Reshaping a nanobody's interface with an acylphosphatase

The target is an acylphosphatase from Planctomycetota: MEKTALKVIFSGRVQGVGFRYNVLSLAGGYRISGYVRNLRDGTVELFAQGDESETEAFINAVCRRMDRYIQDQYRTIVPVEPAIKDFRIKY

The starting binder is a nanobody: QVQLVESGGGLVQAGGSLRLSCAASGSISSFNFVGWYRQAPGKQRELVAAITNEGDIYYADSVKGRFTLSRDNAKNTVYLQMNSLKPEDTAVYYCNVALGGEYWGQGTQVTVSS

The site centers on a target helix carrying Y21, N22, L24 and S25. The binder's F33, T52 and Y58 gather around target Y21, with CDR2 reaching toward target R88 and Y91, and CDR3 toward target G28 and R65. Numbering is sequential along each chain, not by an antibody scheme.

All structures and binding changes here are computed, not measured. Each mutant is built on the best binder so far, which we call the template.

We begin with Y58H and A98K, a pair computed to be strongly unfavorable. In the template, Y58 lies against target V17, G18 and Y21, and A98 makes a backbone hydrogen bond with target G28. The mutant cannot be placed reliably, so either the smaller ring or the long, charged lysine could be responsible.

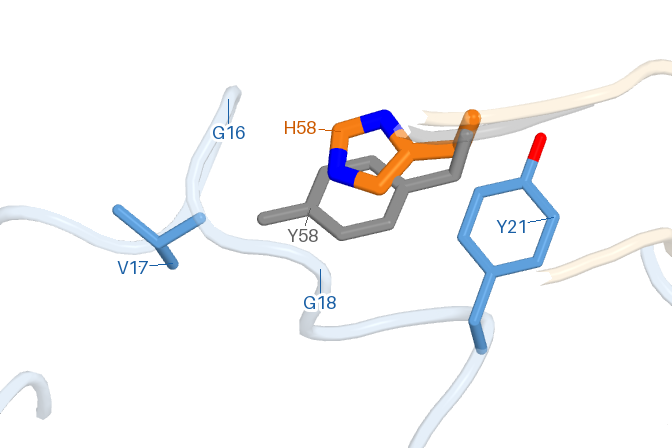
Y58H laid onto the template's pose near target G16, V17, G18 and Y21, with the old side chain gray, the new one orange and target residues blue. Here and below, any dashes link polar atoms that lie close in one sampled model; the text goes by what most predictions agree on, which may be fewer bonds.

F33L with V97T is computed to be highly unfavorable. F33 in CDR1 covers target Y21, L24 and S25, while V97 only grazes target S25. No dependable pose emerges; losing the aromatic ring is a plausible cause, but it is not isolated.

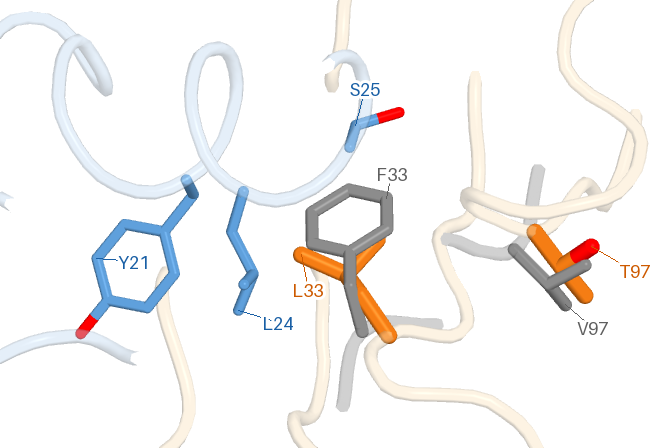
F33L and V97T beside target Y21, L24 and S25.

T52I and E54D, both in CDR2, are computed to be favorable, and this mutant becomes the template. I52 keeps threonine's contacts with target Y21 and L24, which may suit a more hydrophobic side chain. The shorter D54 gives up a salt bridge to target R88, while the binder's D56 gains a hydrogen bond to target Y21. We cannot divide the credit.

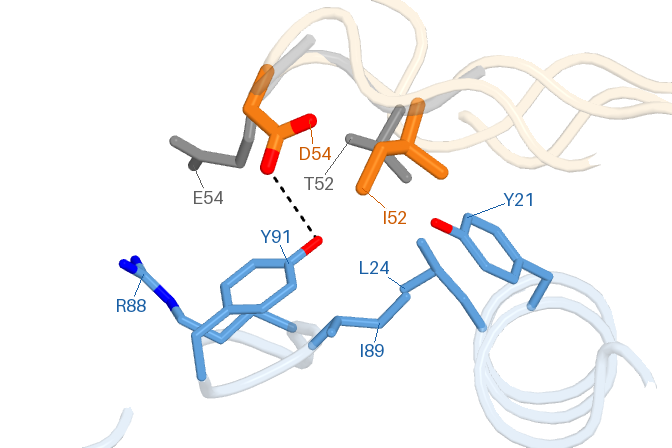
T52I and E54D with target Y21, L24, R88, I89 and Y91.

Next, I52F with D54I is computed to be very unfavorable. A bulky ring replaces the isoleucine against target Y21 and L24, and a hydrophobic group replaces the charge near target Y91. Crowding is possible, but the pose is too uncertain to tell.

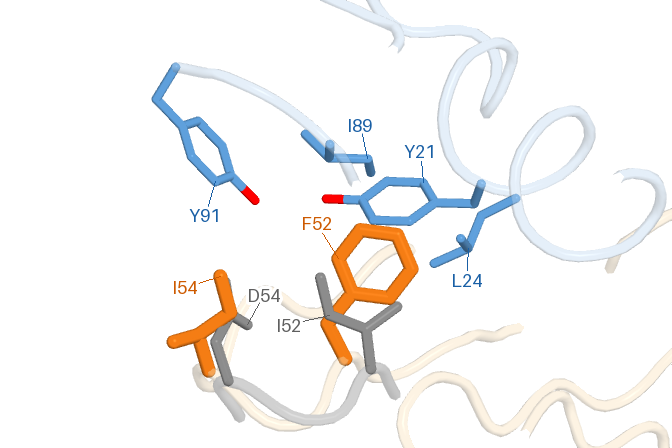
I52F and D54I among target Y21, L24, I89 and Y91.

Pairing I52F with D56L is computed to be strongly unfavorable too, again without a trustworthy pose. Leucine cannot supply D56's hydrogen bonds to target Y21 and Y91. The phenylalanine common to both mutants is suspect, though it has company each time.

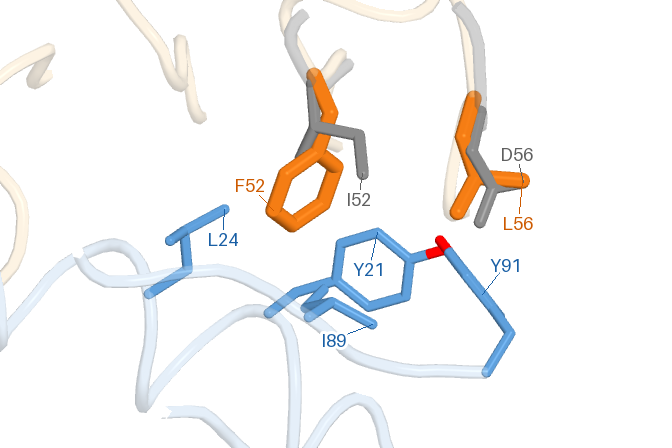
I52F and D56L laid onto the template's pose, with target Y21, L24, I89 and Y91.

I52L alone is computed to be markedly unfavorable. Leucine still meets target Y21 and L24, but the binder's D56 loses its hydrogen bonds to target Y21 and Y91. Leucine and isoleucine are the same size, so shape seems to matter: moving the branch away from the beta carbon may unsettle the neighboring contacts.

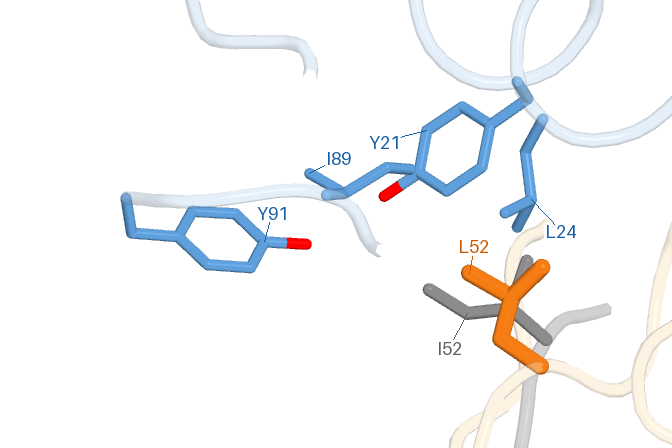
I52L beside target Y21, L24, I89 and Y91.

Combining F33L with G101L is computed to be highly unfavorable. The template has F33's ring on the target helix and G101's backbone hydrogen-bonded to target G28. The mutant has no reliable placement, so its contacts cannot tell us which substitution costs more.

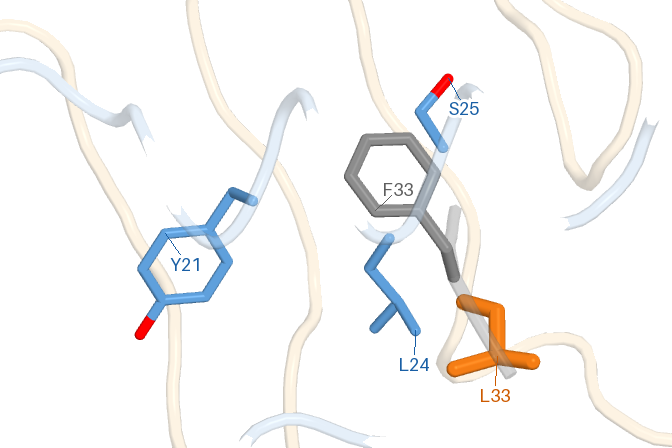
F33L laid onto the template's pose, with target Y21, L24 and S25.

I52M is computed to be strongly unfavorable. Flexible, unbranched methionine replaces the isoleucine on target Y21 and L24, and no convincing pose results. This fits a preference for a compact, beta-branched residue.

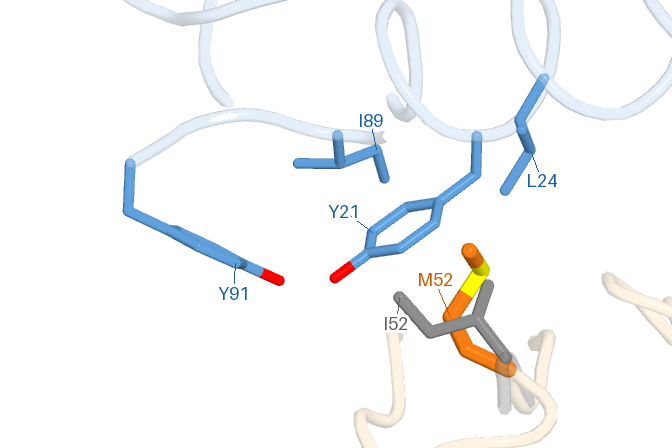
I52M with target Y21, L24, I89 and Y91.

In CDR3, the charge reversal E102K is computed to be unfavorable. E102 has a salt bridge to target R65 and a backbone hydrogen bond to target G28; lysine holds no lasting contact, perhaps because the arginine repels it. The binder's N32 and G100 find new contacts, but D56 loses its bond to target Y21, and G101 its bond to target G28.

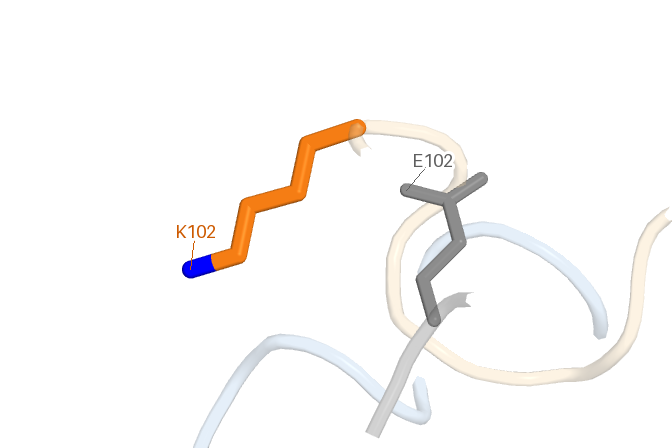
E102K with the old binder laid onto the new pose, and no target residue near enough to draw.

G101S is also computed to be unfavorable. Glycine's backbone bond to target G28 disappears, and serine makes no stable contact in its place. The loop may need a conformation that glycine adopts more easily.

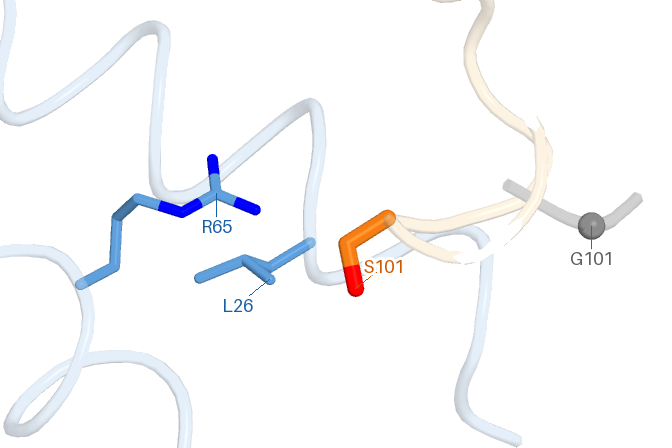
G101S near target L26 and R65, with the old binder laid onto the new pose.

Now take N32L with V34L, in CDR1: the pair is computed to be favorable, and both enter the template. Where N32 only brushes target L24, L32 rests against target L24 and A27. Position 34 has no persistent target contact before or after. The binder's I52 also reaches target I89, while its L47 leaves target N22. Better hydrophobic coverage is a reasonable explanation, although L34 could contribute from within the fold.

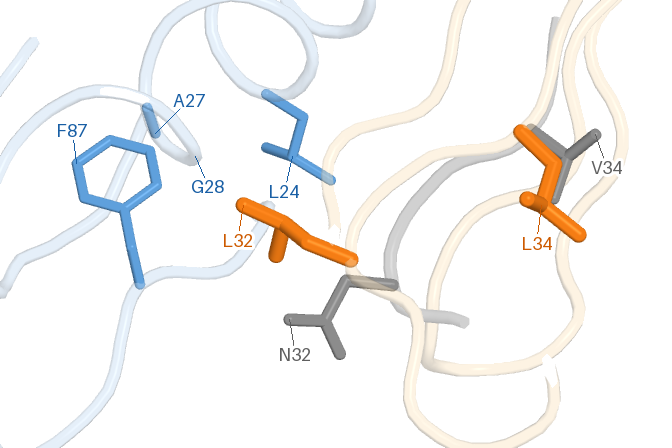
N32L and V34L with target L24, A27, G28 and F87.

L32W with G100D is computed to be very unfavorable. Tryptophan contacts target A27, G28 and F87 but gives up target L24, while position 100 still only skims target G28. The binder's E102 gains a backbone bond to that glycine, yet the lost packing or the unpartnered new charge may outweigh it.

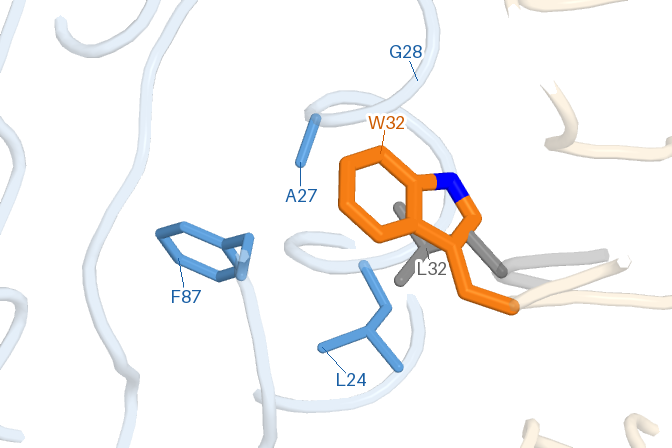
L32W beside target L24, A27, G28 and F87.

I52V is computed to be favorable and is carried forward. Valine lets go of target I89 but keeps target Y21 and L24. The binder's N53 gains a hydrogen bond to the backbone of target F87, and D56 settles against target Y21. Removing one carbon while keeping the beta branch may let CDR2 sit closer.

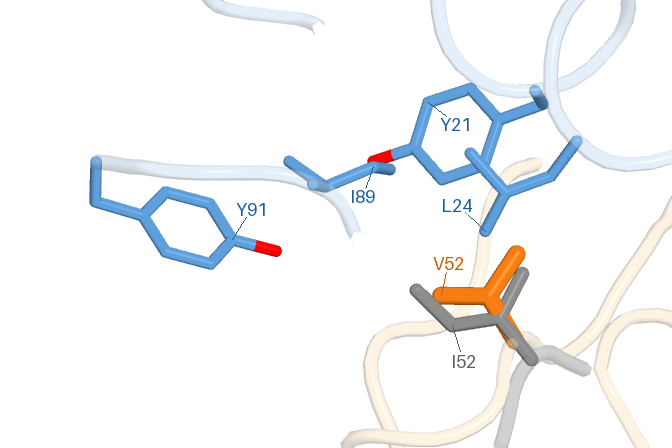
I52V among target Y21, L24, I89 and Y91.

On this template, G101R is computed to be unfavorable. Arginine preserves the backbone bond to target G28, but neighboring E102 loses its hydrogen bond to target S25. As with serine, a side chain here appears to disturb the loop.

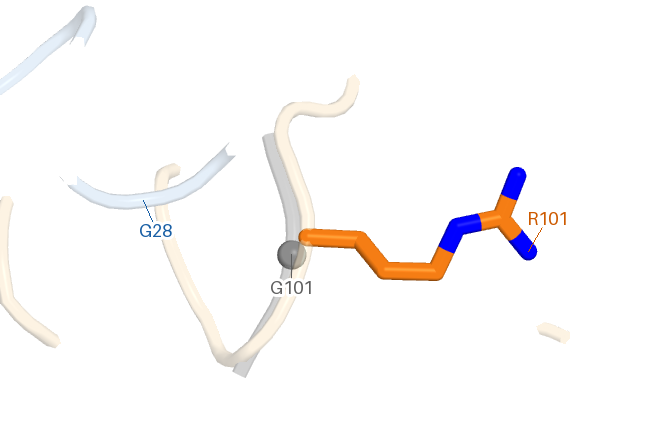
G101R beside target G28.

Together, D56E and Y58L are computed to be strongly unfavorable. E56 touches target Y91 but lacks aspartate's hydrogen bonds to target Y21 and Y91. L58 keeps target Y21 and loses target G18, and the binder's Y37 no longer bonds to target S25. Retaining charge and hydrophobicity is apparently not enough when the shapes change.

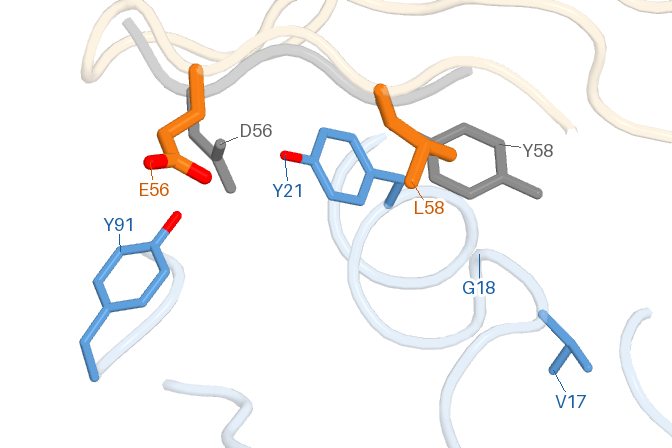
D56E and Y58L with target V17, G18, Y21 and Y91.

Y58R with G100S is computed to be highly unfavorable. R58 retains target Y21 but not target G18, and position 100 stays marginal. Farther away, the binder's F33 leaves target L24, its Y37 loses bonds to target S25 and R65, and its R45 approaches the like-charged target R65. Such scattered changes suggest that the whole binder shifts.

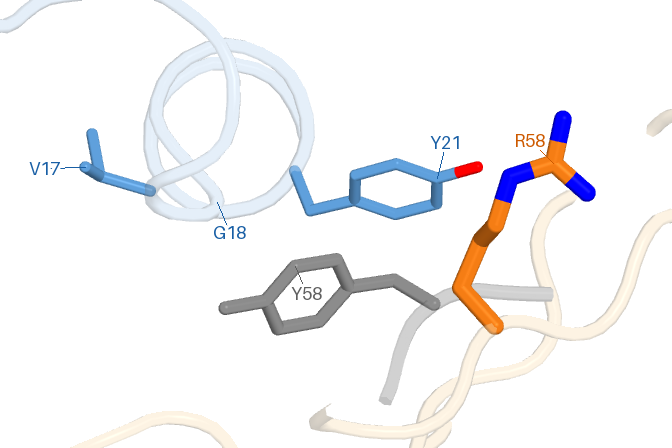
Y58R beside target V17, G18 and Y21.

D54E with G101R is computed to be strongly unfavorable. D54 now hydrogen-bonds to target Y91, whereas E54 merely grazes target R88 and I89. Position 101 loses its bond to target G28, N53 its bond to target F87, and D56 its hold on target Y21. G101R alone costs less, so the longer acid probably adds to the penalty.

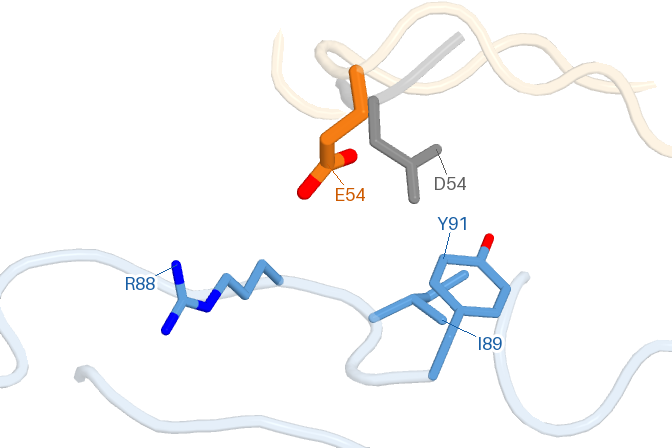
D54E with target R88, I89 and Y91.

The best design carries N32L, V34L, T52V and E54D, and is computed to be far more favorable than the start: QVQLVESGGGLVQAGGSLRLSCAASGSISSFLFLGWYRQAPGKQRELVAAIVNDGDIYYADSVKGRFTLSRDNAKNTVYLQMNSLKPEDTAVYYCNVALGGEYWGQGTQVTVSS

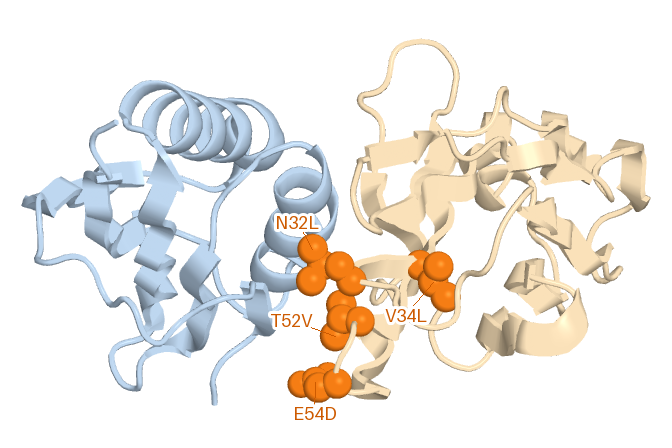
The final complex, with the target pale blue, the binder pale orange and side chains that differ from the start as orange spheres.

So what does this target want? The predictions favor hydrophobic cover over target Y21, L24 and A27, with aromatic rings at binder positions 33 and 58, a small beta-branched valine at 52, and leucine at 32, introduced together with leucine at 34. Beside that patch, they favor short aspartates at 54 and 56, both bonding to target Y91 and the latter also to target Y21. Glycine at 101 bonds to target G28, glutamate at 102 pairs with target R65, and the unchanged framework Y37 bonds to target N22, S25 and R65.

They disfavor leucine, methionine and probably phenylalanine at 52, a side chain at 101, and a positive charge at 102. On the weaker evidence of paired substitutions, they also discourage tryptophan at 32, lengthening either aspartate, and replacing either aromatic ring.